# Side-chain changes in a minibinder against a SnoaL-like protein

The target was a SnoaL-like domain-containing protein from Erythrobacteraceae.

Target sequence: MSTSNDPRDELAIRNLIARMAQTADRGTVDDYAPMLAPDARWIMPTGDPAVGPDAILDGVRARRAAGTAGPGSGTRHMITTTTVDVQGDSANALSYWLYLSTGTDPKILMTGVYTDTFRRDPAGWVFVQRISALE

Starting binder sequence: SLEELERALNAFLDELLTKFQQFMIKANRRLDEMKRNGEDPRKVRLFDRFIDTALERFQRFFKRLIAEVKRILEEAERAAQ

Computed backbone of the complex, before any changes:
Amino acid sequence: MSTSNDPRDELAIRNLIARMAQTADRGTVDDYAPMLAPDARWIMPTGDPAVGPDAILDGVRARRAAGTAGPGSGTRHMITTTTVDVQGDSANALSYWLYLSTGTDPKILMTGVYTDTFRRDPAGWVFVQRISALE
Amino acid sequence: SLEELERALNAFLDELLTKFQQFMIKANRRLDEMKRNGEDPRKVRLFDRFIDTALERFQRFFKRLIAEVKRILEEAERAAQ
């Protein structure tokens, strides 16, 4: 298959994926908003969708309130093996992730995969859909 | 109603996942404490293995449970037609 991927687009998308994980661990809830398309969807491991940025941020708040994510939770999201496929103003990525405890002896709490899609908006690339699955 | 059943099953799955994540966080904090306090290395190893087993078993179980919930919802959808 021939591709016409601009390496700058792939790099921007890889940075966006990394920034999303860092935002989950150490950012504010509001830090998510610029990364999300107005029509963004997050599909939880349960299959339940959060539709639109408001619903996505409500889910983020709920997980932080439960103590399973965010600053002070003692957890960290590590994006590992990642592939990105850019086609014009759209892109998709597959990323393995590790959900770790932090501390003197970090351990794996859960593992999984993100299947992500992106769109180029006027201000840059944004997330359109994230499907999270446990693996 | 079908919508009520779907909401109830999704809420159950979400709570179960949240509870397991909370368990894993607490269990790993306890393991870290045991190591810092110099507790019996055999007890530390056994608890460490228990945590690893719990993770493996939960992920396998949860994937099966999601598949079963999907099947139940598909059956309910057909029965409502």

All structures were computed rather than measured, and every statement about binding is a prediction drawn from a modeled interface.

## 1. R36E

Each variant was built on and compared with the reference, the best design so far, initially the starting binder. R36E reversed the charge of binder Arg36, in helix 1, which only grazed target Thr104.

The change was predicted to be neutral and was not kept. Glu36 made no lasting contact with the target, suggesting that the position was too peripheral for its charge to matter.

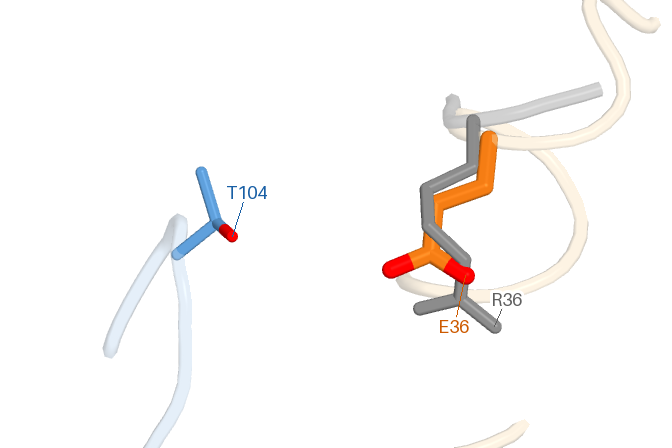
R36E beside target Thr104, with the old side chain in gray, the new one in orange and target residues in blue. Each close-up shows one of several predicted models, with close polar atoms joined by dashes; the discussion ignores those that don't recur across predictions.

## 2. T18F

Binder Thr18, in helix 1, lay in marginal contact with target Ala66 and Thr68. T18F replaced it with a large aromatic residue.

This variant was expected to be a weaker binder and was dropped. Phe18 rested against target Arg63 and Ala66, while binder Leu31 lost its packing with target Lys107. The ring may have shifted the helix, but the contacts gave no clear explanation.

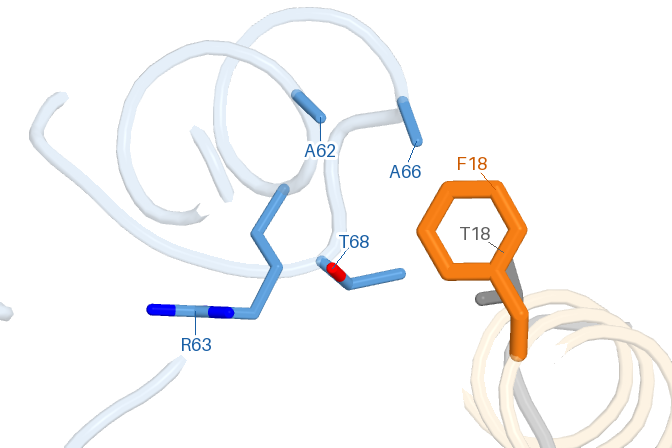
T18F with target Ala62, Arg63, Ala66 and Thr68.

## 3. N10Y

N10Y substituted tyrosine for binder Asn10, which lay early in helix 1 against target Asp48.

The model predicted improved binding, and the variant became the reference. Tyr10 spread across target Gly47, Asp48 and Pro49, and binder Asp14 gained a hydrogen bond to target Thr46. Glycine leaves the backbone of this strand exposed, and a flat ring probably covered it better than a short amide could.

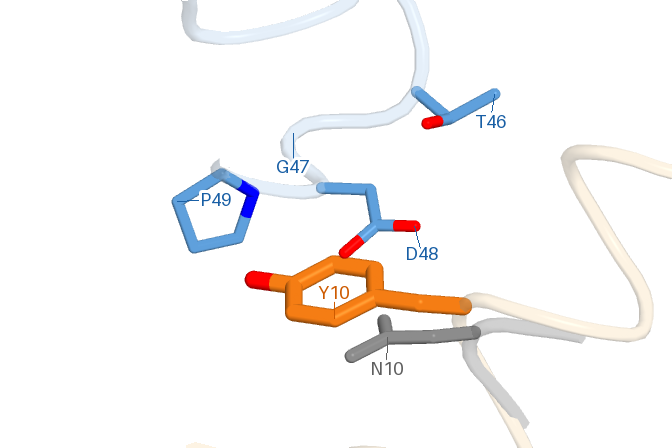
N10Y with target Thr46, Gly47, Asp48 and Pro49.

## 4. Q22A

In helix 1, binder Gln22 formed a hydrogen bond with the backbone of target Ala66. Q22A cut its side chain to a methyl group.

By the model, the variant was about as likely to bind as the reference, which stood. Ala22 merely brushed target Ala66 and Thr68. The lost bond seemed to be worth little, as is common where water can satisfy the same groups.

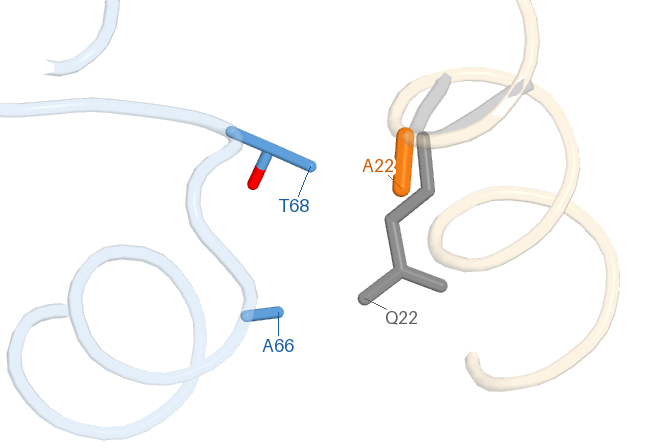
Q22A near target Ala66 and Thr68.

## 5. R7W

R7W placed tryptophan near the start of helix 1, where binder Arg7 formed a salt bridge with target Asp48.

Predicted binding was essentially unchanged, so the reference remained. Trp7 found no stable partner on the target. The salt bridge was apparently dispensable, and the added bulk had nothing to rest on.

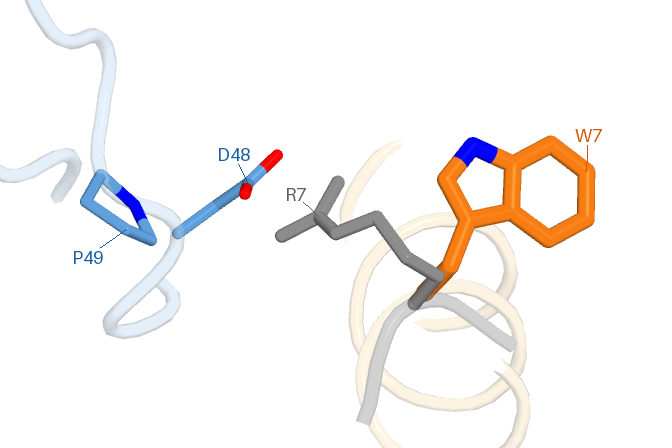
R7W near target Asp48 and Pro49.

## 6. R29Q+I51V

This variant paired R29Q in helix 1 with I51V in helix 2. Binder Arg29 had been hydrogen-bonded to the backbone of target Ser73, and binder Ile51 had leaned on target Lys107.

Together the changes were predicted to be neutral, and neither was retained. Gln29 fell out of contact, whereas Val51 still reached target Lys107. Unless opposing effects canceled, neither the loop hydrogen bond nor isoleucine's extra carbon contributed much.

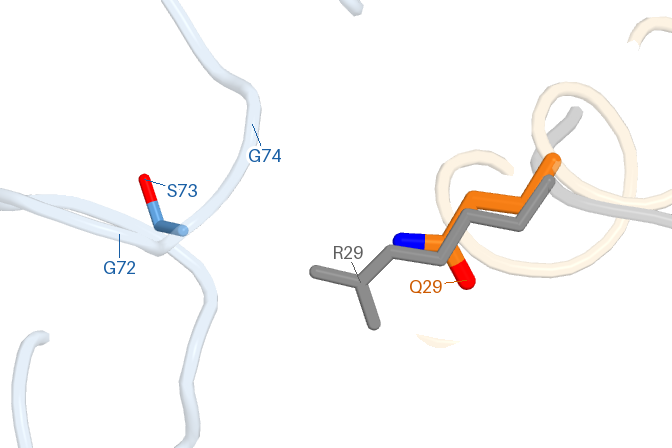
R29Q with target Gly72, Ser73 and Gly74.

## 7. Q21L+L31R

Q21L and L31R both altered helix 1. Binder Gln21 had packed against target Thr68, Tyr99 and Met110, while binder Leu31 had only skimmed target Lys107.

The result was expected to be a stronger binder and became the reference, carrying both changes forward with N10Y. Leu21 kept the glutamine's partners and added target Leu109, plausibly suiting this largely nonpolar patch better than an amide. Arg31 formed a salt bridge and a backbone hydrogen bond with target Asp105, despite lying near the positive Lys107. Either change, or both, could have supplied the gain.

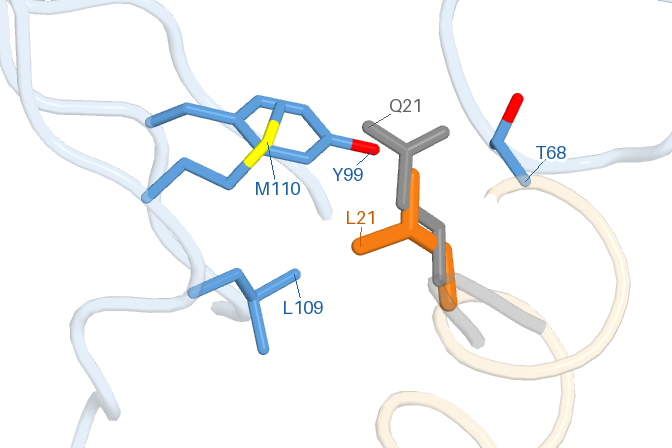
Q21L among target Thr68, Tyr99, Leu109 and Met110.

## 8. K63L

Binder Lys63, in helix 2, lay against target Leu134. K63L exchanged it for an uncharged, branched side chain.

No appreciable effect on binding was predicted, and lysine stayed. Leu63 packed against the same target leucine. The hydrocarbon stem of lysine had probably already provided what this contact required.

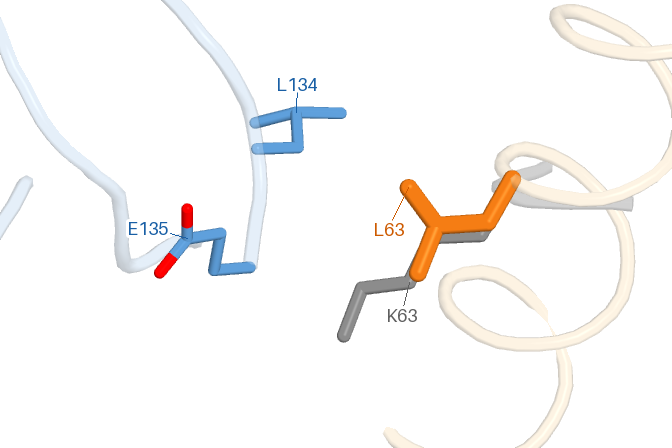
K63L beside target Leu134 and Glu135.

## 9. I66H

I66H introduced histidine into helix 2, where binder Ile66 packed against target Thr46.

The change was predicted to be deleterious and was discarded. His66 made only glancing contact with target Pro45 and Thr46, and binder Tyr10 lost a hydrogen bond to the backbone of target Gly47. A polar ring seemed a poor substitute for a branched hydrocarbon against this loop.

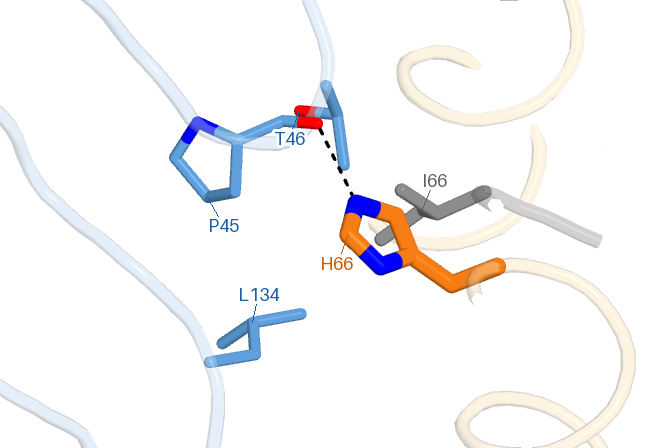
I66H with target Pro45, Thr46 and Leu134.

## 10. Y10H+D52W

Y10H was combined with D52W. In the reference, binder Tyr10 covered target Gly47 and Asp48 and bonded to the Gly47 backbone, while binder Asp52, in helix 2, formed a salt bridge with target Lys107.

The pair was predicted to impair binding and was not adopted. His10 kept the packing but not the hydrogen bond, and Trp52 had no steady target contact. The smaller, more polar ring and the missing salt bridge were both possible causes.

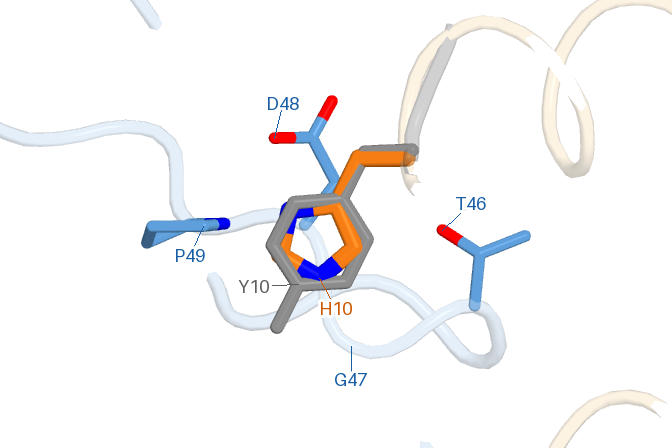
Y10H with target Thr46, Gly47, Asp48 and Pro49.

## 11. K35E+A54S

K35E reversed the charge of binder Lys35, a helix 1 residue salt-bridged to target Asp105. It came with A54S in helix 2, where binder Ala54 had no regular contact with the target.

The variant was expected to bind about as well as the reference and did not replace it. Glu35 lost the bridge and just reached target Thr104, while Ser54 remained out of contact. Binder Arg31 may have been a sufficient partner for target Asp105.

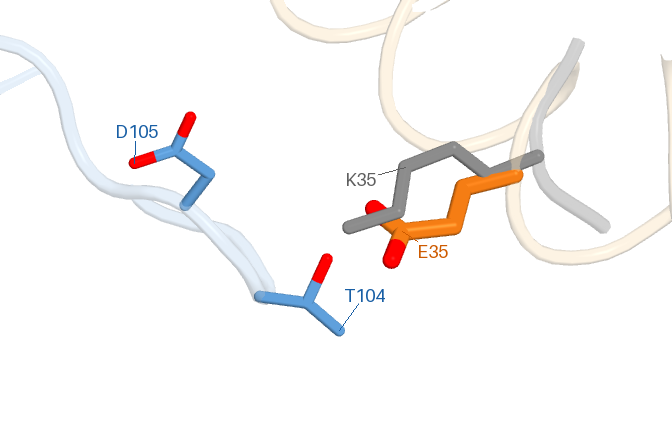
K35E, from the paired variant, near target Thr104 and Asp105.

## 12. K35E

Here K35E was made alone, again replacing the binder lysine that paired with target Asp105.

The prediction was neutral, and the reference held. Glu35 again only grazed target Thr104. This indicated that the salt bridge was expendable, and that A54S had not been masking a penalty.

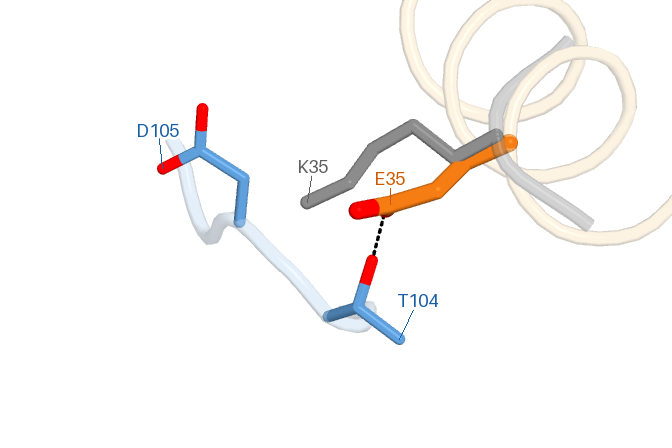
K35E alone, near target Thr104 and Asp105.

## 13. N28K+R31F

N28K+R31F altered adjacent turns of helix 1. Binder Asn28 had packed against target Ser101 and Lys107, with hydrogen bonds to Ser101 and the Thr102 backbone. Binder Arg31 had been salt-bridged and hydrogen-bonded to target Asp105.

The model made this variant neither more nor less likely to bind, and it was set aside. Lys28 bonded to the backbone of target Thr102 and Asp105 and packed against Ser101, Pro106 and Lys107. Phe31 lay against target Asp105 without polar bonds. Lysine may have compensated for the arginine, or the Arg31 salt bridge may never have been essential.

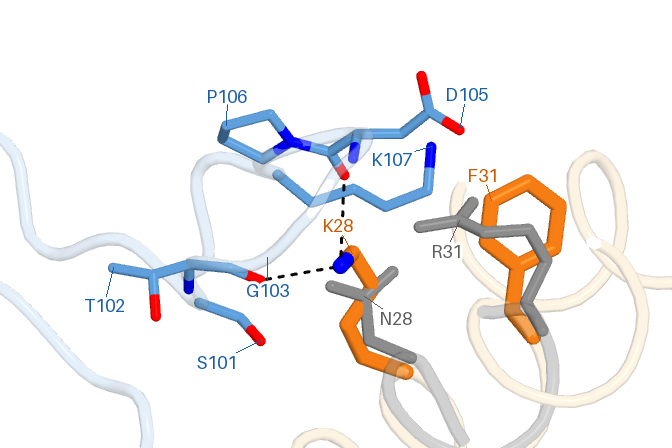
N28K+R31F along target Ser101, Thr102, Asp105, Pro106 and Lys107.

## 14. L13R

Binder Leu13, in helix 1, packed against target Thr46. L13R put a long, positively charged side chain in its place.

A weaker binder was predicted, so leucine was kept. Arg13 still packed against target Thr46 and added a hydrogen bond to its backbone, but binder Tyr10 lost its bond to target Gly47. The new bond probably did not repay the cost of partly burying a charge.

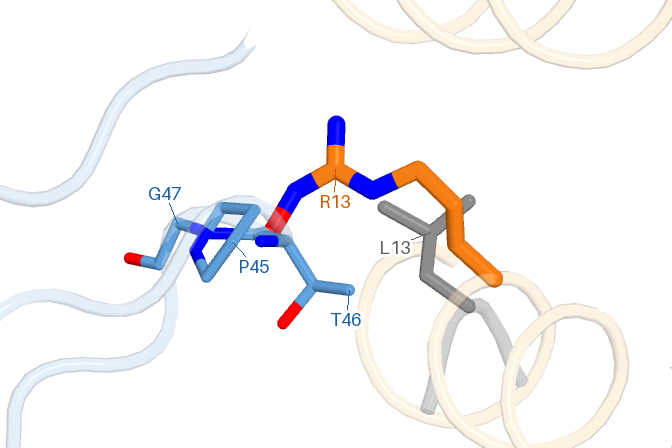
L13R with target Pro45, Thr46 and Gly47.

## 15. Y10F

Y10F removed the hydroxyl from binder Tyr10, which packed against target Gly47 and Asp48 and was hydrogen-bonded to the Gly47 backbone.

This was predicted to be neutral, and tyrosine remained in the reference. Phe10 lacked the hydrogen bond but covered target Thr46, Gly47 and Asp48. The predicted benefit of N10Y therefore seemed to come mainly from the ring.

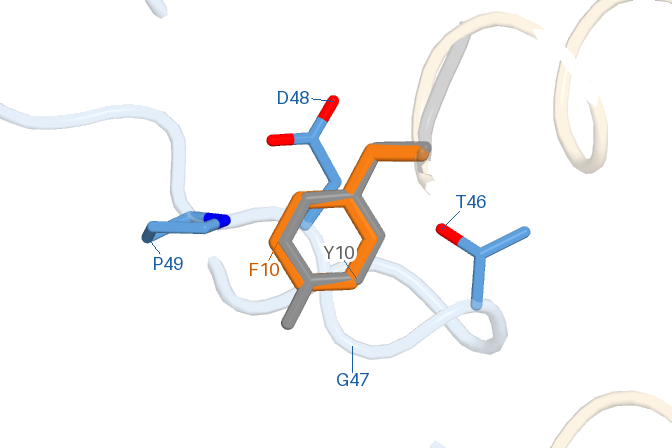
Y10F with target Thr46, Gly47, Asp48 and Pro49.

## 16. I25F+F62D

I25F in helix 1 was joined with F62D in helix 2. Binder Ile25 had nestled against target Thr68, Thr75 and Leu109, and binder Phe62 against target Thr46 and Leu134.

The variant was expected to be a much weaker binder and was abandoned. Phe25 retained the isoleucine's partners and added target Gly67, whereas Asp62 left Thr46 and scarcely reached Leu134. Replacing a packed ring with a short acid was the likelier cause, although crowding by Phe25 could not be excluded.

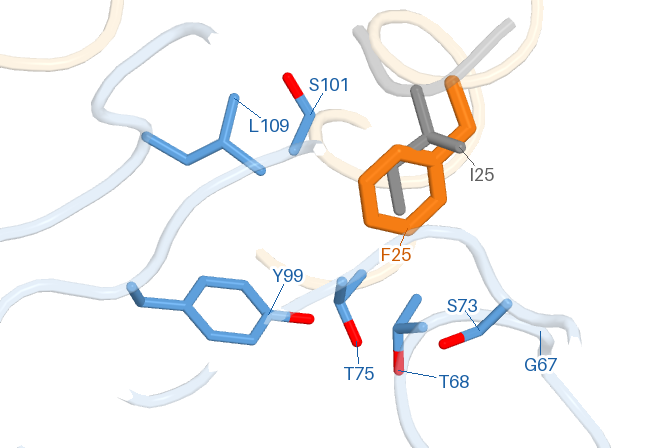
I25F among target Gly67, Thr68, Thr75 and Leu109.

## 17. Y10S+R31Y

Y10S shortened binder Tyr10, the residue covering target Gly47 and Asp48. R31Y replaced binder Arg31, the salt-bridge partner of target Asp105.

By the model, this variant was less likely to bind, and the reference stood. Ser10 bonded to the backbone of target Thr46 but no longer covered the strand. Tyr31 packed against target Asp105 and hydrogen-bonded to it. Since Phe31 had been tolerated alongside N28K, suspicion fell on the missing ring at position 10, though neither change was tested alone.

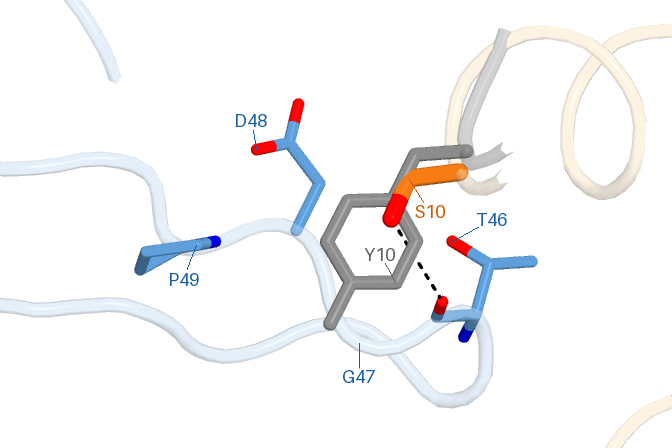
Y10S with target Thr46, Gly47, Asp48 and Pro49.

## 18. M24R+I66K

M24R+I66K added a positive charge to each helix. Binder Met24 had made slight contact with target Leu109, and binder Ile66 had packed against target Thr46.

The combination was predicted to impair binding severely and was rejected. Arg24 bonded to the backbone of target Ile108 and Leu109, and Lys66 to that of Pro45. Meanwhile, binder Leu17 lost contact with target Met110, and binder Leu21 with target Tyr99 and Leu109. The charges probably disrupted nonpolar packing. This agreed with I66H, but did not establish each change's share.

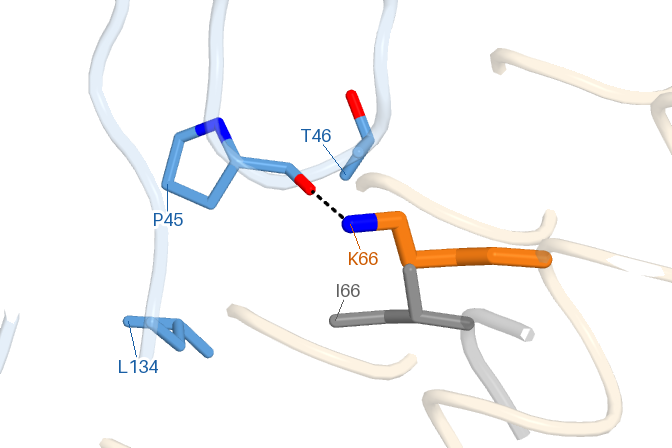
I66K with target Pro45, Thr46 and Leu134.

## The best design and what the target favors

The best design carried N10Y+Q21L+L31R. It was expected to be a much stronger binder than the starting design, and its interface was modeled with confidence.

Final binder sequence: SLEELERALYAFLDELLTKFLQFMIKANRRRDEMKRNGEDPRKVRLFDRFIDTALERFQRFFKRLIAEVKRILEEAERAAQ

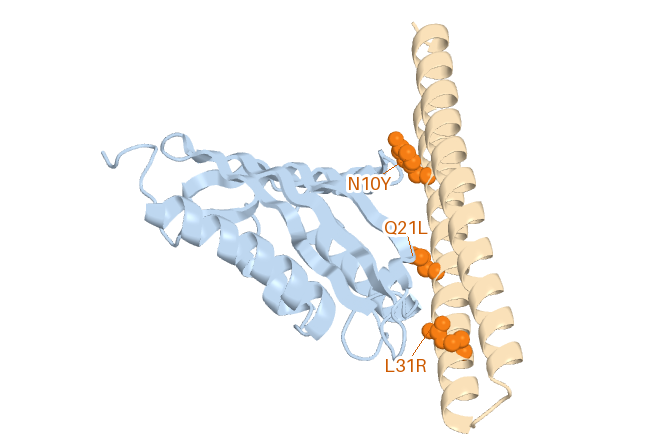
The whole final complex, with the target in pale blue, the binder in pale orange and side chains that differ from the start as orange spheres.

The predictions favored nonpolar packing in two regions. Around target Thr46, they favored binder Leu13, Ile66 and probably Phe62, with tyrosine or phenylalanine at position 10 covering the adjoining strand. In the second region, binder Leu17, Leu21, Ile25 and Leu55 covered a patch formed by target Thr68, Thr75, Tyr99, Leu109 and Met110, although none was changed on its own.

The target loop and strand from Ser101 to Lys107 accepted polar partners. Binder Asn28 and Arg31 engaged this stretch, though Lys28 with Phe31 served about as well, and binder Asp48 and Asp52 paired with target Lys107. Binder positions 7, 22, 35, 36 and 63 tolerated the replacements tried, even where a polar bond was lost.

The predictions argued against arginine at binder position 13, polar or charged residues at 66 and phenylalanine at 18. Less certainly, they disfavored small or more polar residues at 10, tryptophan at 52, an acid at 62 and a positive charge at 24. Above all, they favored preserving close nonpolar packing over trading it for new hydrogen bonds.